Nanobody design against a thioredoxin domain-containing protein

A tryptophan lying between the two cysteines of a CPWC motif is the most distinctive residue of this site. The target is a thioredoxin domain-containing protein from Pseudomonadota, and the binder is a nanobody (VHH). All structures and outcomes here come from a structure prediction model rather than from measurement, and real binding may differ.

Target sequence: MRRRLFAGLVSLCLTTLAGAAQRERKPLLPAPRSLGDELAAALATGQPLLVLVSLEGCPWCKLVRESYLAPLRHGHALPVVQVDMGSRQALQDFAGAWRTHEEMVRAWRVDTAPTLLFFGRGAREVAPRLVGAAADFYGAYLEERLHRARGAVRP

Starting nanobody: DVQLVESGGGLVQAGGSLRLSCAASGFTFSDYDMYWGRQAPGKGREWVSGIEATDDSTAYASSVKGRFTISRDNAKNTLYLQMNNLKPEDTALYYCARAVMITSRRMGIFEYHWGQGTQVTVSS

The predicted pose of the binder on its target:
Amino acid sequence: MRRRLFAGLVSLCLTTLAGAAQRERKPLLPAPRSLGDELAAALATGQPLLVLVSLEGCPWCKLVRESYLAPLRHGHALPVVQVDMGSRQALQDFAGAWRTHEEMVRAWRVDTAPTLLFFGRGAREVAPRLVGAAADFYGAYLEERLHRARGAVRP
Amino acid sequence: DVQLVESGGGLVQAGGSLRLSCAASGFTFSDYDMYWGRQAPGKGREWVSGIEATDDSTAYASSVKGRFTISRDNAKNTLYLQMNNLKPEDTALYYCARAVMITSRRMGIFEYHWGQGTQVTVSS
């Protein structure tokens, strides 16, 4: 399967004042190459690894990613990566075995996008997952779950 | 059809206590996660506390943790908020809410049904 997304080089959104050539939009959250490596890096800083399970074209996933998770990753070094619910893109799971994103989503039994998972030592979920978006209170839910997850991963 | 009626608000001195109640009708109360929110003058509505239907696990906003306790009585279809060591900044209109997951094509978002609210005023 070829994944070259050059179709967006010319769009009606060319009104930006950036002065650069129109380019394919980069993901705000990275896809993990290895969940084990991402978890190890997070734990080394005393933090849980957050995994956003997202679905392409999902406006509620976009809300959670753009309004909450990407700012925390970029501004506060929150270890958060994105796994795409229907994607056949490859990654290594927590044990180092090769999987696709959709296989991981099935293994986690995630039925609803967005879902935010909180992993700690031993690749265990260390706080209850956040299922669905919630425009009114999502930030409060996230703050509370981060507090629990950070407490569980600190020595 | 869904009705949530808050009560127990009032005027109280700083350091005092109040217990809010939320009488629920029009749905199977025990099946739903329930929440308290509040709205102070000139501010948007903020989340205060929640209690899950599945195991009664609770969560609190950092500003109220250790002072407020959410609970539910499924036999009476009633949600409670015990508020201790009240501060002037707790002054707000307090709302209870039922949260419902709305799903479409494997996407989900919580929608909230809110009560009318009960006023809590904490004087210094």

Residues are numbered sequentially along each chain, not by an antibody scheme. At the start, CDR3 runs past that tryptophan, target W60, and binder R106, G108 and F110 pair their backbones with target loop residues A113 and A133. Binder Y35, W47, Y112 and W114 cover a second patch around target F137 and Y141, while CDR2 meets the helix bearing target E144, R145 and R148. Each mutant is compared with the parent sequence, meaning the best design up to that point.

1. In the F110T mutant, predicted recognition of the target is improved over the parent sequence. Both residues at this CDR3 position make a backbone hydrogen bond with target A133 and rest against A134, so the contacts do not explain the gain. A small, β-branched side chain may simply suit this paired stretch of backbone better than a large ring. F110T is carried forward.

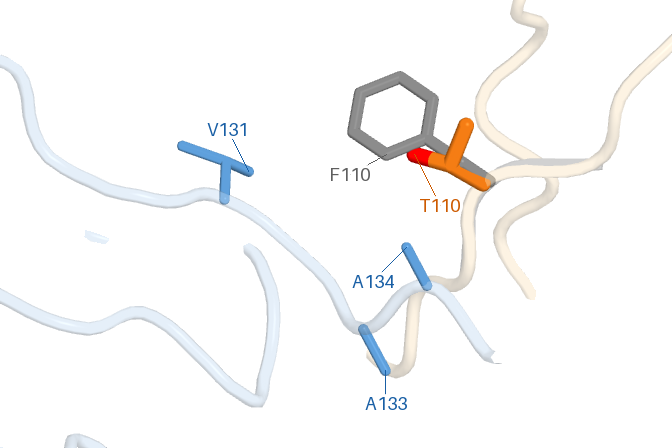
F110T is shown beside target V131, A133 and A134, with the old side chain in gray, the new one in orange and target residues in blue. These views use one predicted model apiece and draw its polar contacts as dashes; only those that persist from model to model count as bonds in the text.

2. With the mutation G108K, the nanobody is predicted to underperform the parent sequence by a wide margin. The lysine keeps the backbone hydrogen bonds that this CDR3 glycine makes with target A113 and A133, and adds contact with target T112. However, the pose shifts, and binder T58, A59 and M101 lose their respective contacts with target R148, E144 and V131. There is probably too little room for a long side chain here, and the glycine stays.

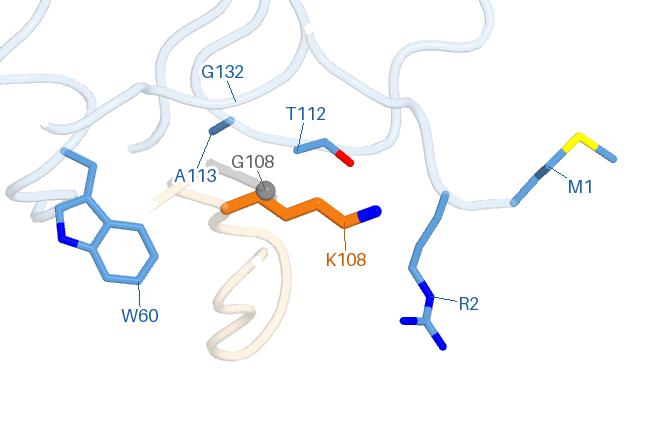
G108K is shown near target W60, T112, A113 and G132, with the old binder laid onto the new pose.

3. Per the model, binding after Y35F and I109W moves downward from the parent sequence. In CDR1, binder residue 35 loses its hydroxyl, stays against target Y141 and exchanges target F137 for L5. In CDR3, isoleucine touches target W60, A133 and A134, whereas tryptophan reaches only W60. The pose shifts, and binder R106 picks up target L55. The indole may be too bulky to sit beside the two alanines, but the two effects cannot be separated. Neither mutation is kept.

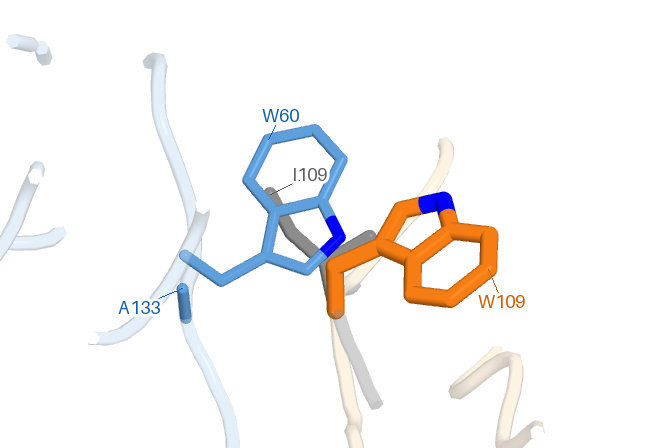
I109W is shown with target W60 and A133, with the old binder superposed on the new pose.

4. For M101L, the affinity prediction is an improvement over the parent sequence. Methionine at this CDR3 position lies against target V131 and G132, while leucine touches V131 alone, so added contact is not the reason. Leucine is less flexible and may offer the valine a hydrophobic partner at a lower cost in conformational freedom. M101L joins F110T in the parent sequence.

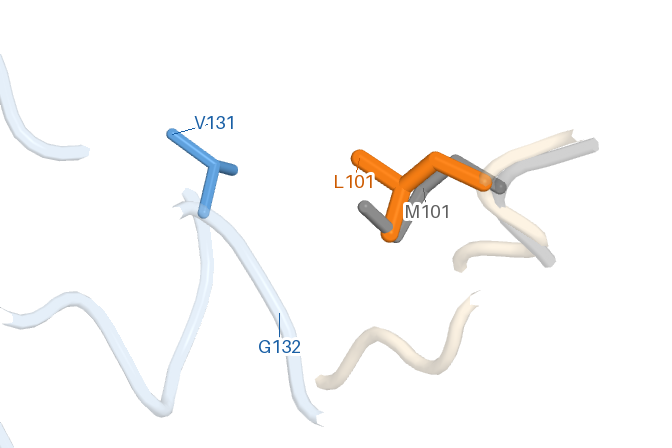
M101L is shown next to target V131 and G132.

5. In the M107G mutant, modelled recognition is about equal to that of the parent sequence. The CDR3 methionine covers target C58 and W60, while glycine only grazes these and A113. Neighbouring binder R106 also loses its contact with target M85 and its backbone hydrogen bond with A113. These losses do not account for a level result, which suggests that this part of the loop contributes less than it appears to. The methionine is retained.

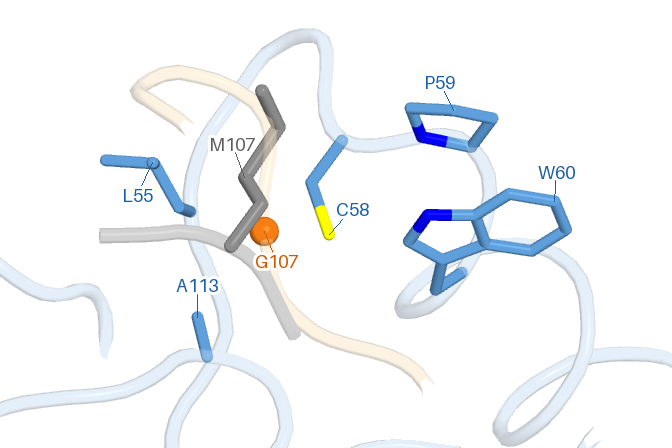
M107G is shown among target L55, C58, P59, W60 and A113.

6. The pair T110E and Y112R is predicted to fall far short of the parent sequence. In the parent, binder T110 pairs with target A133 and touches A134, while binder Y112 lies against target D136 and F137 and hydrogen bonds to the D136 backbone. The model cannot place the mutant reliably, so its contacts are unknown. Two new charges in CDR3 may be poorly accommodated on this largely nonpolar surface, although neither can be blamed alone. Both are discarded.

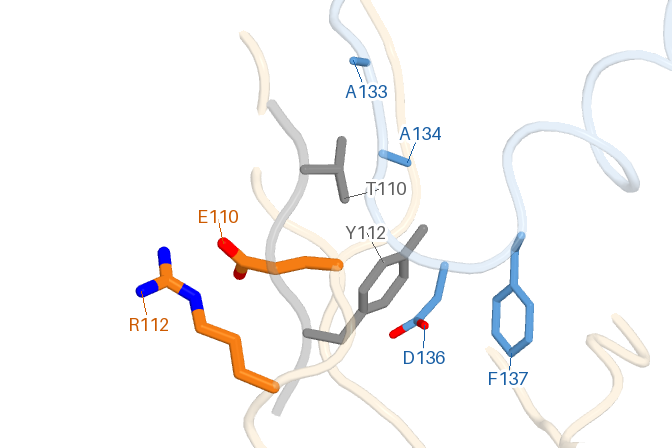
T110E and Y112R are shown by target A133, A134, D136 and F137, with the mutant laid onto the earlier design's pose.

7. After Y35F and Y112T, computed binding moves down relative to the parent sequence. Binder residue 35 switches from target Y141 to F137. The threonine at binder position 112 hydrogen bonds to target D136 but lacks the tyrosine's packing against D136 and F137, and framework W47 loses touch with target E144. Loss of the aromatic cover is a plausible cause, though Y35F may share in it. The parent sequence is unchanged.

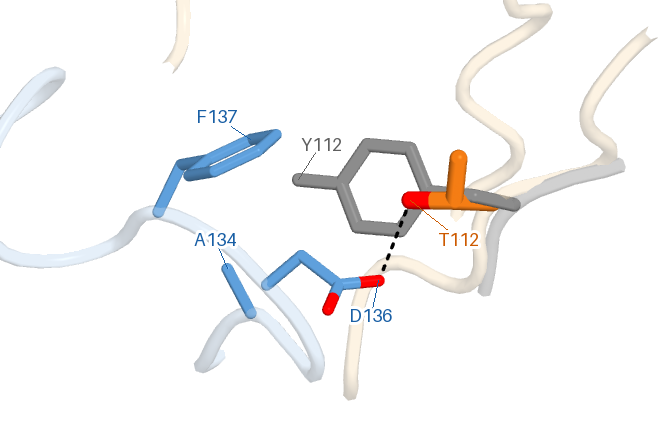
Y112T is shown alongside target A134, D136 and F137.

8. For L101T with I109N, expected affinity declines steeply from the parent sequence. Binder T101 stays against target V131 and adds a hydrogen bond to its backbone, while binder N109 keeps target W60 but gives up A133 and A134. Further hydrogen bonds appear from binder T103 to target T112 and from binder T110 to the target A133 backbone. Polar groups must shed water to form such bonds, which may be why they fail to make up for two hydrophobic side chains. Neither mutation is adopted.

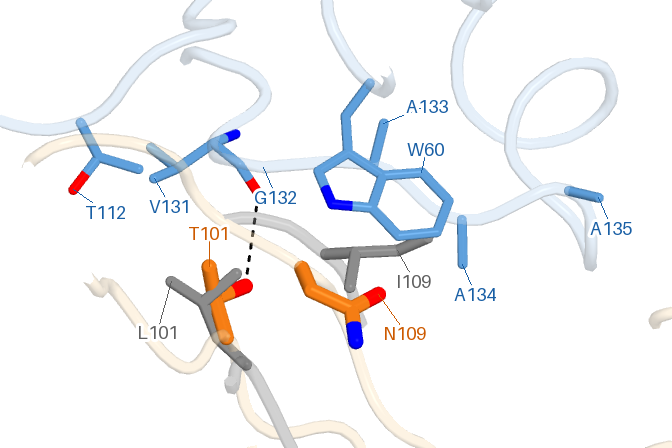
L101T and I109N are shown with target W60, T112 and the loop from V131 to A135.

9. In the R106S mutant, predicted recognition roughly matches that of the parent sequence. Arginine at this CDR3 position leans on target L55 and M85. Serine loses both contacts but preserves the backbone hydrogen bond with target A113. The long charged side chain apparently adds little on balance against these nonpolar residues. With no gain from the change, R106 stays.

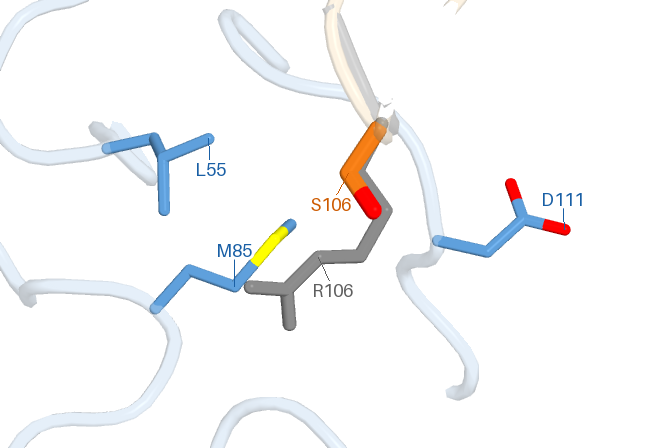
R106S is shown near target L55, M85 and D111.

10. Together, Y35F and T110I are predicted to underperform the parent sequence severely. Locally little changes: binder F35 still meets target Y141, and binder I110 keeps the backbone bond with target A133 and the contact with A134. Framework W47, however, comes away from target Y141 and E144. Either the missing hydroxyls or the extra bulk at position 110 could alter how the framework sits on the helix. Both mutations are dropped.

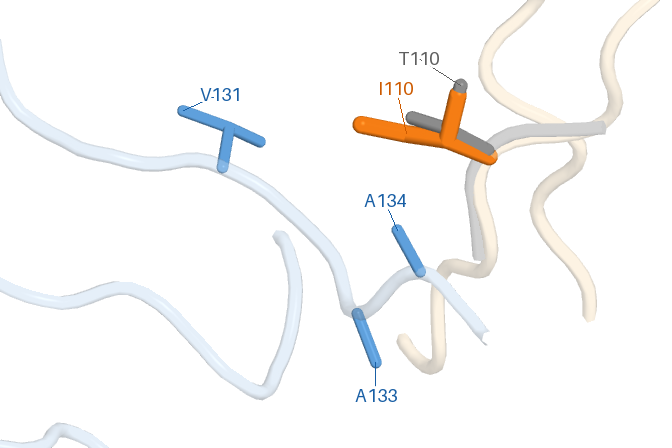
T110I is shown beside target V131, A133 and A134.

11. According to the model, Y112H moves binding below that of the parent sequence. The histidine makes a hydrogen bond to target D136, but it does not reproduce the tyrosine's packing against D136 and F137. Threonine shows the same pattern in mutant 7, and here the change is isolated. The likely lesson is that binder position 112 needs a large ring, and that a polar link to D136 is not enough. The tyrosine is kept.

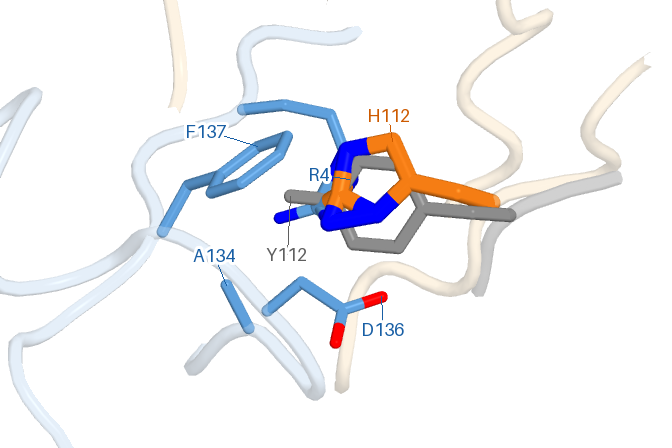
Y112H is shown with target R4, A134, D136 and F137.

12. For G108S with I109Y, the affinity prediction is a decline from the parent sequence. Serine preserves the backbone bonds with target A113 and A133 and adds a hydrogen bond to target T112, which binder T103 now also touches. Tyrosine, like tryptophan and asparagine before it, holds target W60 while losing A133 and A134. Binder Y112 loses its bond to the target D136 backbone. Enlarging two adjacent residues may crowd the loop, and neither change is carried forward.

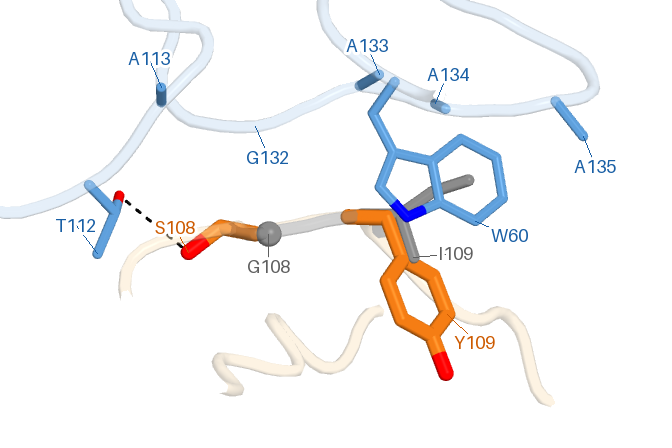
G108S and I109Y are shown among target W60, T112, A113 and G132 to A135.

13. In the I109G mutant, computed recognition is poorer than in the parent sequence. Isoleucine spans the space between target W60 and the alanines A133 and A134, whereas glycine makes only faint contact with W60 and A133. The bond from binder Y112 to the target D136 backbone is also lost. This single mutation suggests that a side chain at position 109 is useful, either to fill the space or to steady the loop. I109G is not kept.

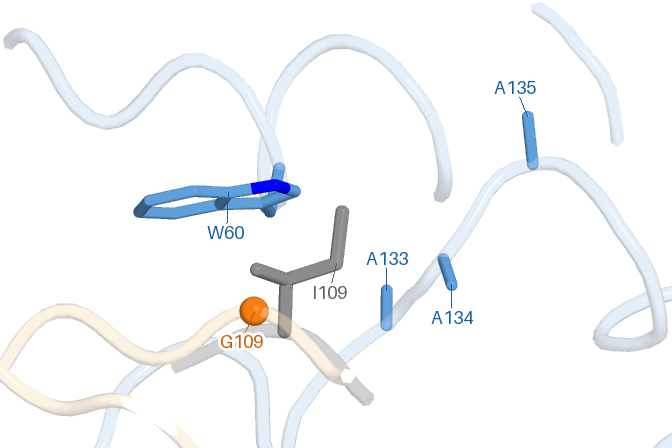
I109G is shown next to target W60, A133, A134 and A135.

14. The mutation T110F, which restores the starting residue, is predicted to underperform the parent sequence. Position 110 keeps its backbone bond with target A133 and its contact with A134. Nearby, binder I109 loses target A134, and binder Y112 loses its bond to the target D136 backbone. The result agrees with mutant 1, now with L101 present, and hints that the ring disturbs its neighbours. The threonine remains.

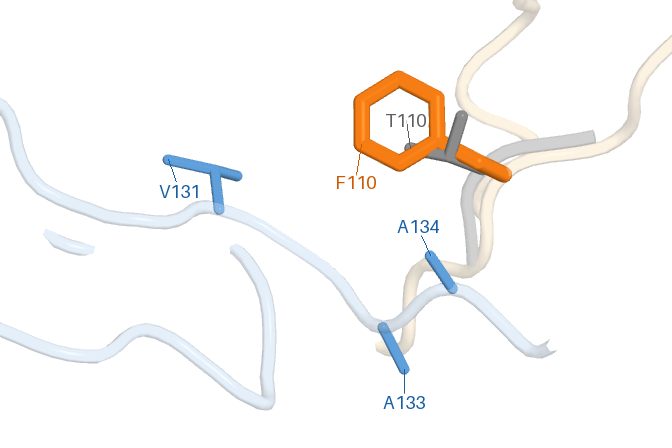
T110F is shown by target V131, A133 and A134.

15. Per the model, binding after Y35I and I109H moves upward from the parent sequence. Binder residue 35 leaves target Y141 for F137, and framework W47 gains a hydrogen bond to Y141. Binder H109 gives up target A134 but still lies against W60 and A133, and it adds a hydrogen bond to W60. Binder R45 loses target F137, and binder Y112 loses its bond to the target D136 backbone, so that bond seems dispensable. The new hydrogen bonds may help because they come with packing, but neither mutation is tested alone. Both are kept.

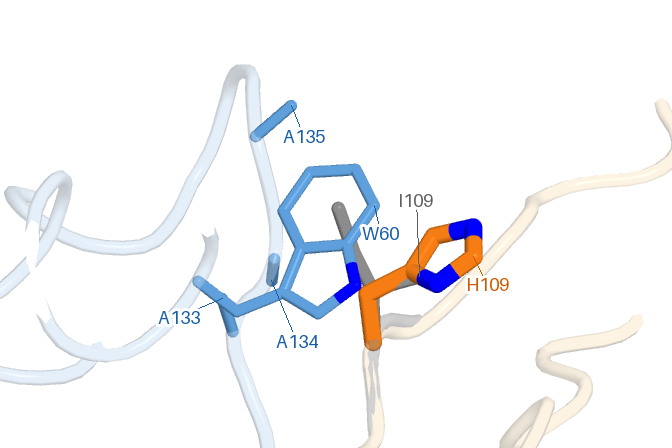
I109H is shown with target W60, A133, A134 and A135.

The best design overall is mutant 15, which carries Y35I, M101L, I109H and F110T. It is predicted to bind far better than the starting nanobody, and its interface is modelled with confidence.

Final nanobody: DVQLVESGGGLVQAGGSLRLSCAASGFTFSDYDMIWGRQAPGKGREWVSGIEATDDSTAYASSVKGRFTISRDNAKNTLYLQMNNLKPEDTALYYCARAVLITSRRMGHTEYHWGQGTQVTVSS

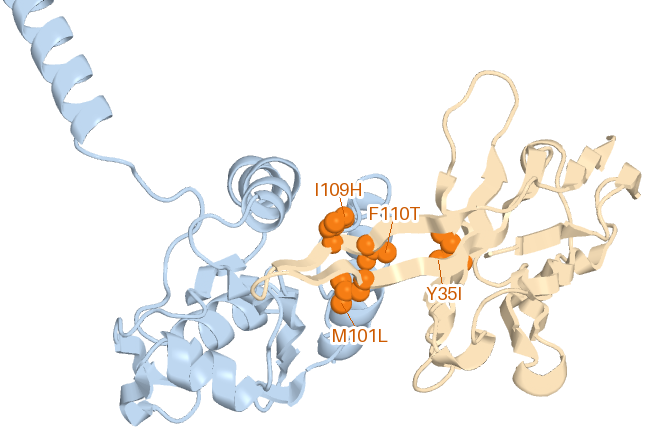
The whole final complex is shown with the target in pale blue, the binder in pale orange and the side chains that differ from the start as orange spheres.

The predictions favor a binder whose CDR3 backbone pairs with target A113 and A133, with compact side chains along the pairing: glycine at binder position 108 and threonine rather than phenylalanine at 110. Binder position 109 does best with a side chain that reaches both target W60 and A133, as isoleucine does and as histidine does alongside Y35I. Leucine is preferred to methionine at binder position 101, although it is not among the final design's main contacts. Binder positions 106 and 107 look more forgiving, since each accepts a much smaller residue with little predicted change.

On the second patch, the predictions favor hydrophobic and aromatic cover for target F137, supplied by binder I35, W47, Y112 and W114. Binder W47 also holds the helix at target Y141, supported by the salt bridge from binder E52 to target R145 and by binder T58 and A59, although none of these four is varied. The model disfavors lysine at binder position 108, glycine at 109 and histidine at 112, as well as paired charges at 110 and 112 or paired small polar residues at 101 and 109. Every mutant containing Y35F also fares worse, though always with a second mutation present. Above all, the predictions argue against giving up packing on this largely nonpolar site in exchange for extra hydrogen bonds.